Side-chain edits to a minibinder against a DUF4468 protein

The starting design is a helical minibinder of 63 residues that rests its second and third helices against strands and loops of its target, a DUF4468 domain-containing protein from Bacteroidota. All structures and binding outcomes here are computed, and none comes from an assay.

Target: MGTLLKIICLLLCLGFATESKGQTVEQTIEWLNSKIPSLCISEDFGKTIKFNDELCMKASQLVVGDKRIIQSHSFNYIDIKSVSYIQEEIKGQPHYVIKLTGNFNENEIGYNGEIINSKKIRVTDFTFNPSVQKEEIIKIVKALKHIASLKGAKLVNDDLF

Starting binder: MSELDSLSFEELQKRAADDEDAFVYVLMEFLVNGGKPLPIEDFPPGSKARERYLEFVEGYRRR

The predicted pose of the binder on its target:
């Protein structure tokens, strides 16, 4: 029972720590994908949102002049600087809006797949259905901050106190 | 538009030949998956939607 048992116990402790860390990242991404796409408002021209391993992408259809295009926003979790929320009135109803700040990307894409325009953006947001309560918004903000921290973001804590 | 938000990629592909908004959702699904090729077998056989999708993918990948 002596030295060999002590070595086995040490190896088991290391296994627990490693397992917990890995599951937390994958579980957070899965949870975000189960919440944000279904709880956001439907855009007039449609919208698709997906949290991938290193970044989130969202796409929507826009009309620019007389052309229809696809606009995408993408943000790497490591590039998130802050996550906050506000409440805005839209068509007489209050909606929560989660705002992310950082260094993100916007593309405009034609129906032939050509990137028409590409630029850096500092803000992207998610606007939620009026039925979504503040408690749920707080959980989503926490999850966004969590994945950002796990991926190495340097979050600005403007609500510390 | 709200009905399309709840459809699976397979359902969107099947509708894409007859519903331009469903076709746009297929394009958006490709984009948010990082521009990775998605299964194409659920497009109706011989449909223009499949060829339009492949043209979009090719145009996007050239960039």
């Amino acid at each position: 029972m002596g030295t060999l048992l002590k070595i086995i116990c040490l190896l088991l402790c290391l296994g627990f720590a490693t397992e917990s860390k890995g599951q937390t990242v994958e579980q957070t991404i899965e949870w975000l994908n189960s919440k944000i796409p279904s709880l956001c408002i439907s855009e007039d021209f449609g919208k698709t949102i997906k949290f991938n391993d290193e970044l989130c992408m969202k796409a929507s259809q826009l009309v620019v002049g007389d052309k229809r295009i696809i606009q995408s926003h993408s943000f790497n979790y490591i590039d998130i600087k802050s996550v906050s929320y506000i409440q805005e009135e839209i068509k007489g109803q209050p909606h929560y809006v989660i705002k992310l700040t950082g260094n993100f990307n916007e593309n405009e894409i034609g129906y032939n797949g050509e990137i028409i325009n590409s630029k850096k953006i500092r803000v992207t947001d998610f606007t939620f259905n009026p039925s979504v309560q503040k408690e749920e918004i707080i959980k989503i903000v926490k999850a966004l901050k969590h994945i950002a921290s796990l991926k190495g973001a340097k979050l600005v804590n403007d609500d510390l106190f | 538009m709200s009905e399309l938000d709840s459809l699976s990629f397979e359902e969107l592909q099947k509708r894409a030949a007859d519903d331009e908004d469903a076709f746009v959702y297929v394009l958006m699904e490709f984009l948010v998956n990082g521009g990775k090729p998605l299964p194409i077998e659920d497009f109706p056989p011989g449909s223009k939607a499949r060829e339009r999708y492949l043209e979009f993918v090719e145009g996007y990948r050239r960039r």

On binder helix 2, V24, L27, M28 and L31 gather around target I70, while V32 reaches toward target M57. On helix 3, F56 and Y60 cover target I109 and the loop after it. Each candidate is made from the best design so far, called the template.

The first candidate carries S2->W, at a loop serine that grazes target S42. With it in place, predicted binding is about the same as for the template. Tryptophan rests against S42, but binder N33 loses its packing against target K50. The edit is not kept.

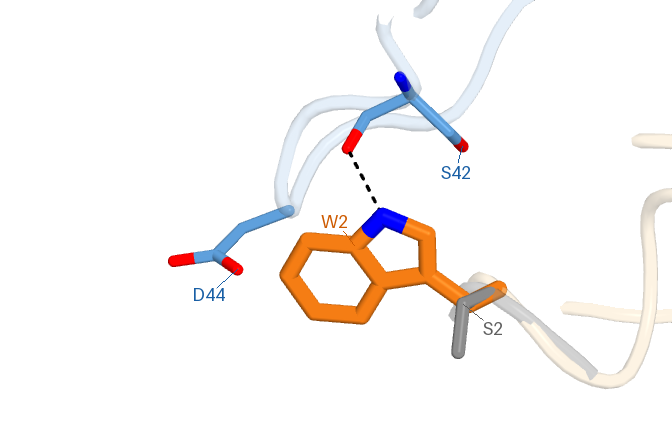
S2->W beside target S42 and D44, with the old side chain gray, the new one orange and target residues blue. In every panel, a dashed line is a polar contact in that particular model; the description keeps to bonds found in a majority of the models.

Y25->E/L27->W/V32->L alters helix 2, where Y25 meets target G46, L27 meets target I70, and V32 lies against target T48, K50, M57 and K58. Introduced together, these edits are predicted to impair binding severely. The binder cannot be placed reliably, so crowding by the larger side chains at 27 and 32 is only a possibility.

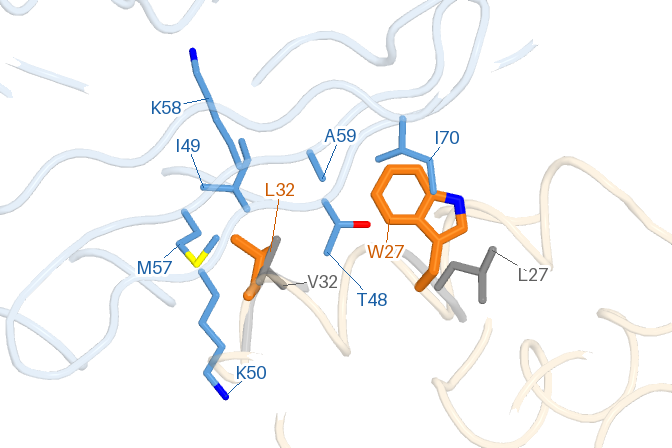
V32->L and L27->W laid onto the template's pose, near target T48, M57 and I70.

D21->H replaces a helix 2 aspartate that forms a salt bridge with target R68. Bearing this edit, the binder is expected to bind with roughly unchanged strength. Histidine gives up the bridge and only brushes target Q61, suggesting that the charge pair adds little. The template stays.

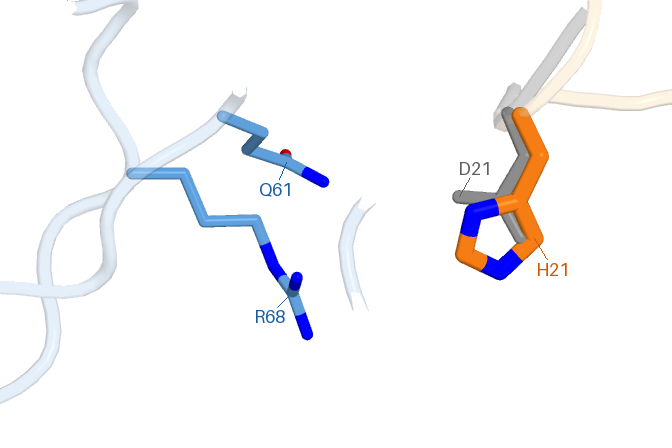
D21->H with target Q61 and R68.

In M1->H/L31->Y/Y60->E, the original methionine lies along target D44 to G46, the leucine against target I70 and I109, and the tyrosine against target I109, G113 and I115. With these edits, the modelled hold loosens greatly. No dependable pose emerges. A bulky ring at 31 or a negative charge at 60 may suit the target's isoleucines poorly.

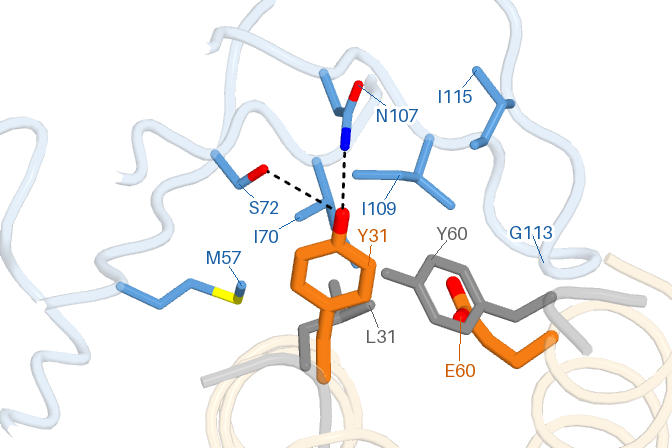
L31->Y and Y60->E with target I70, I109 and I115.

S2->K/L27->A/V32->I changes the residues beside target S42, I70 and M57, respectively. This variant is predicted to bind the target worse than the template does. K2 finds no steady partner, A27 hardly reaches I70, and I32 keeps valine's packing but loses its backbone hydrogen bond to target N52. These losses may outweigh new contacts from binder E20 and M28 to target Y111 and T48.

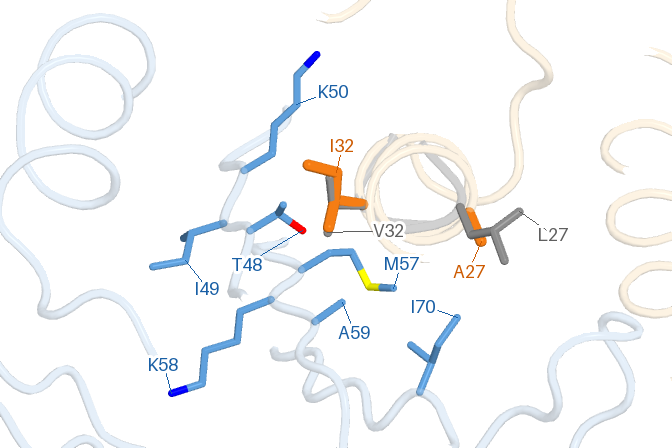
V32->I and L27->A with target T48, K50, M57 and I70.

M28->N/L31->K/E55->R replaces two hydrophobic neighbors of target I70 and a helix 3 glutamate that skims target N112. M28 also spans target G46, K47, A59 and S60. Under these edits, predicted affinity falls steeply. The pose is uncertain, but burying an amide and a charge on a nonpolar patch is likely to be costly.

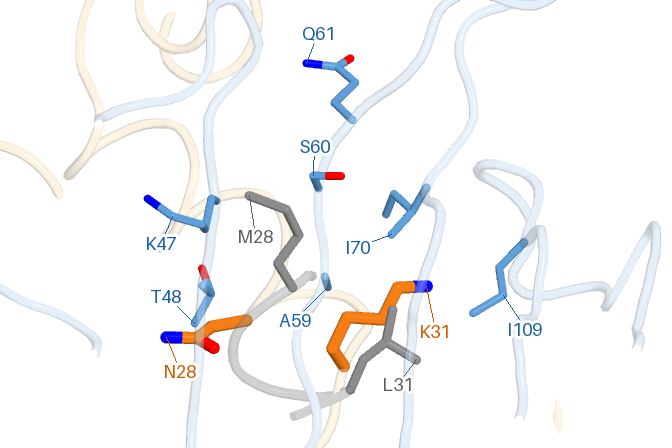
M28->N and L31->K laid onto the template's pose, near target A59, I70 and I109.

R63->Y edits the binder's terminal residue, which leans on target I115. With it in place, computed binding is about level with the template, which is retained. Tyrosine leans on I115 too, so its ring apparently does the same job as the arginine's aliphatic stem.

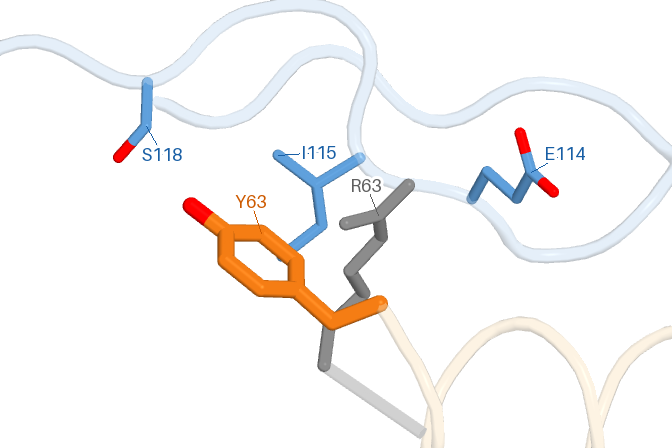
R63->Y with target E114, I115 and S118.

G34->S adds a side chain just after helix 2, where glycine lightly touches target M57. When introduced, it has essentially no effect on predicted binding and is not kept. Serine makes glancing contacts with target N52, L55 and M57, presumably too faint to matter.

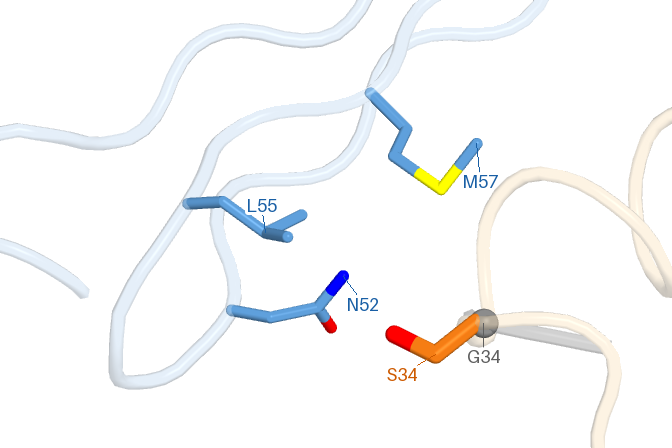
G34->S with target N52, L55 and M57.

Y25->R/L31->Q/R63->K replaces the tyrosine on target G46, the leucine on target I70 and I109, and the arginine on target I115. Bearing these edits, the binder is predicted to bind far less strongly. R25 just grazes target K47, Q31 trades I70 for target M57, and K63 has no steady contact. Binder N33 and Y60 also lose packing against target K50 and I115. Thinner nonpolar coverage is a plausible cause.

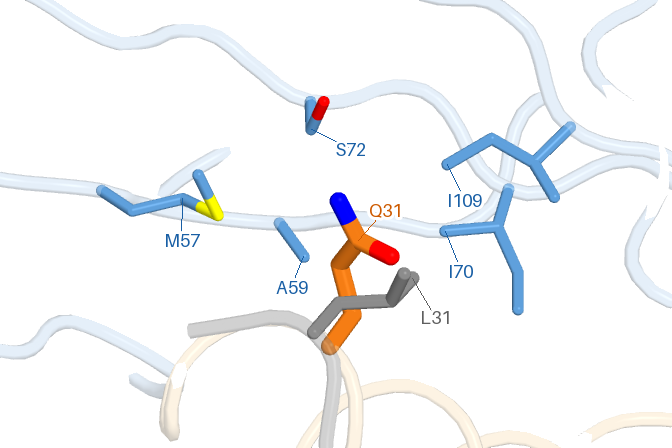
L31->Q with target M57, I70 and I109.

In E20->M/L27->A/F56->M, the original glutamate skims target Y111, the leucine meets target I70, and the phenylalanine covers both, along with target I109 and G113. The modelled hold loosens sharply with these edits. No trustworthy pose is found, though shrinking two of I70's neighbors at once may undermine the hydrophobic center.

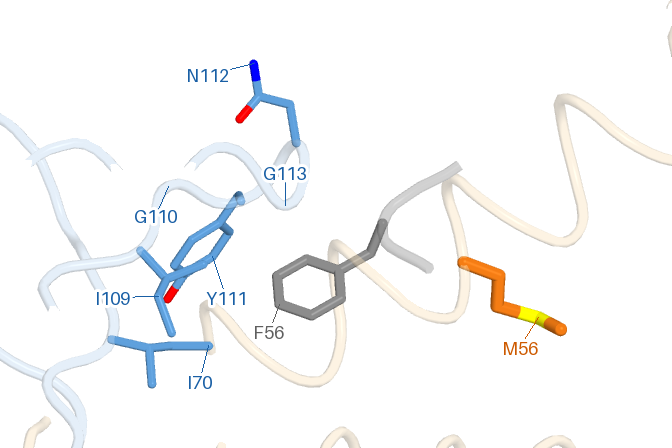
F56->M laid onto the template's pose, near target I70, I109 and Y111.

D5->P removes a loop aspartate that hydrogen-bonds to target S42. The variant is expected to bind about equally well, leaving the template as it is. Proline cannot keep that bond, but binder Y25 gains one to the backbone of target K47, perhaps compensating.

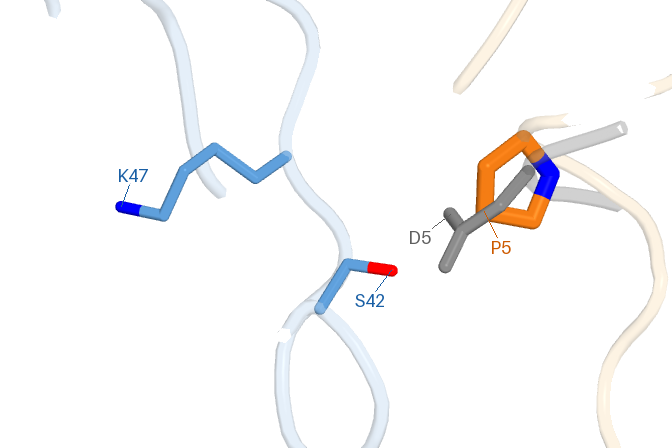
D5->P with target S42 and K47.

G34->A puts a methyl group on the glycine that brushes target M57. Under this edit, computed affinity moves downward. Alanine makes no steady target contact. The contacts do not explain why it is penalized when serine is tolerated.

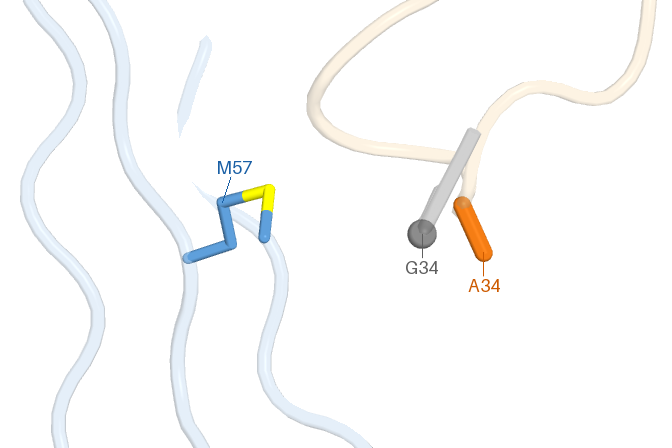
G34->A with target M57.

V24->N/F56->W/R63->A changes the valine against target Q61, I70 and Y111, the ring over target I70 and I109, and the arginine on target I115. With these in place, predicted binding is weaker than for the template. N24 hydrogen-bonds to Q61 but leaves I70 and Y111, W56 adds a hydrogen bond to the backbone of target G110, and A63 still meets I115. The new bonds may not repay the lost hydrophobic contact.

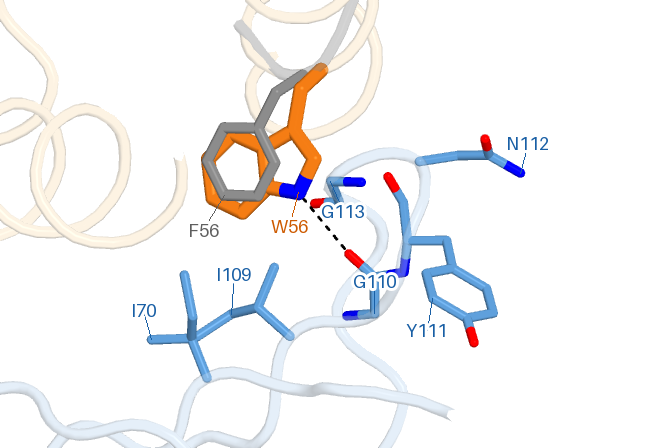
F56->W with target I70 and I109 through G113.

M1->F/V24->M/F56->E alters the methionine along target D44 to G46 and both residues that bridge target I70 and Y111. When introduced, the edits are predicted to impair binding greatly. The binder's placement is unresolved, but a carboxylate in the phenylalanine's nonpolar seat is a likely liability.

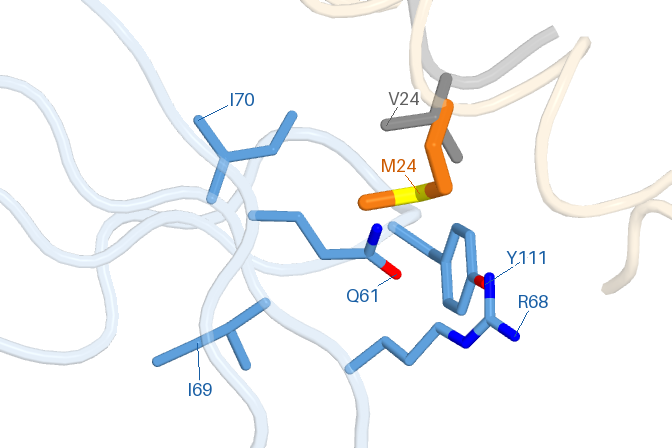
V24->M with target Q61, I70 and Y111.

In F30->Y/G59->A/Y60->R, the original phenylalanine has no steady contact, the glycine skims target N112 to E114, and the tyrosine covers target I109, G113 and I115. Bearing these edits, the binder has much the same predicted strength, and the template stands. Y30 stays uninvolved and A59 settles against G113. R60 leaves I109 but keeps I115 and hydrogen-bonds to the G113 backbone, so gains and losses may cancel.

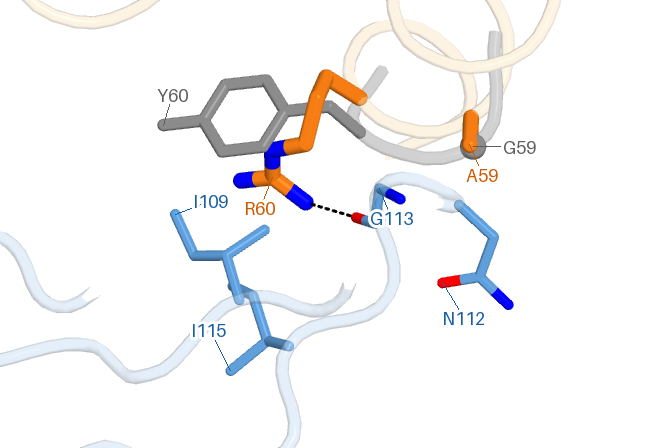
Y60->R and G59->A with target I109, N112, G113 and I115.

L31->V/G59->N/R63->Q replaces the leucine on target I70 and I109, the glycine near target N112 to E114, and the arginine on target I115. With these edits, the modelled hold tightens, and this candidate becomes the template. V31 retains only I109. N59 hydrogen-bonds to the target backbone at N112, and Q63 does so at G113 and I115. Binder V32 and F56 also gain contact with target A59 and N112. Amides are good partners for a loop's exposed backbone, which may explain the gain, although none of these edits is tested alone.

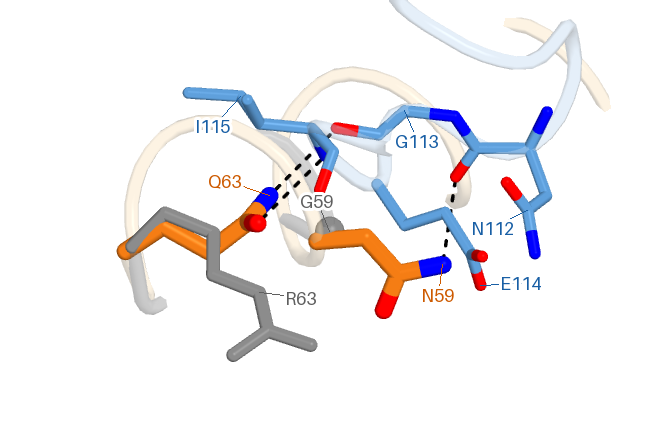
R63->Q and G59->N with target N112 through I115.

E29->K, made on this new template, reverses the charge of a helix 2 residue that scarcely reaches target T48. Under it, predicted affinity moves upward, and the edit is kept. Lysine lies against T48, and the backbone hydrogen bond from binder V32 to target N52, seen at the start, is regained, while binder N33 loses packing against target K50. The longer aliphatic stem may help, as may removing a negative charge, though the contacts show no new salt bridge for K29.

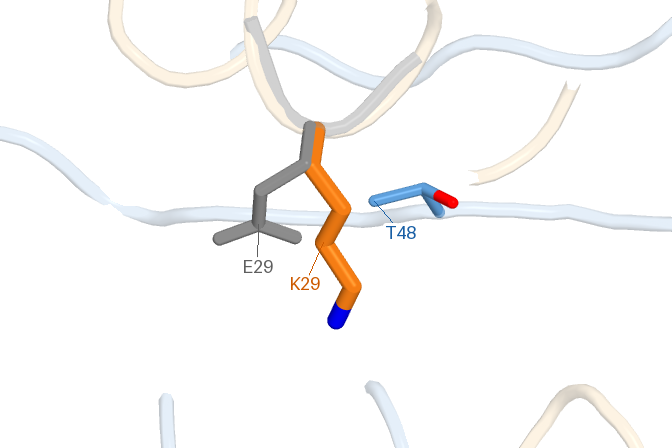
E29->K with target T48.

The best design carries E29->K/L31->V/G59->N/R63->Q. It is predicted to bind far better than the starting design, with a confidently modelled interface.

Final binder: MSELDSLSFEELQKRAADDEDAFVYVLMKFVVNGGKPLPIEDFPPGSKARERYLEFVENYRRQ

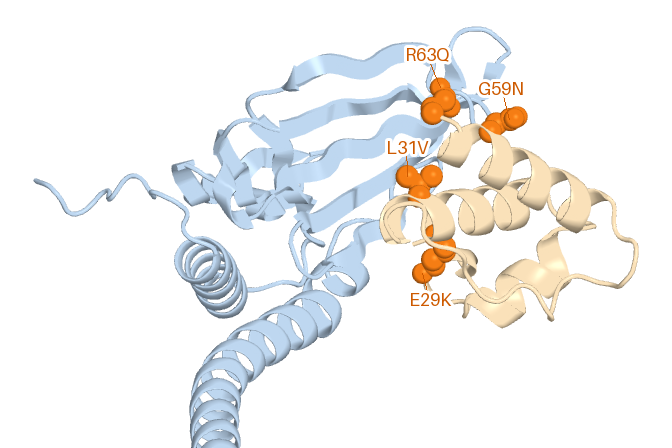
The final complex, with the target pale blue, the binder pale orange and side chains that differ from the start as orange spheres.

The predictions favor a hydrophobic center over target I70, I109 and Y111, supplied by binder V24, L27, M28 and F56, with an aliphatic leucine or valine at 31. Next to it, they favor valine at 32 against target T48, K50, M57 and K58. Every candidate that puts a polar or charged residue in this center is predicted to bind worse, as is every one that changes L27 or V32. Those edits all come in groups, so their individual costs are uncertain.

Around the center, the predictions favor lysine at binder position 29 against target T48 and, in combination with V31, amides at 59 and 63 that reach the backbone of the target's N112 to I115 loop. Binder position 60 lies against the same loop, with tyrosine retained and arginine tolerated in one combination. The edits tried singly at binder positions 2, 5 and 21 make little predicted difference. At 34, glycine or serine serves, and alanine is best avoided.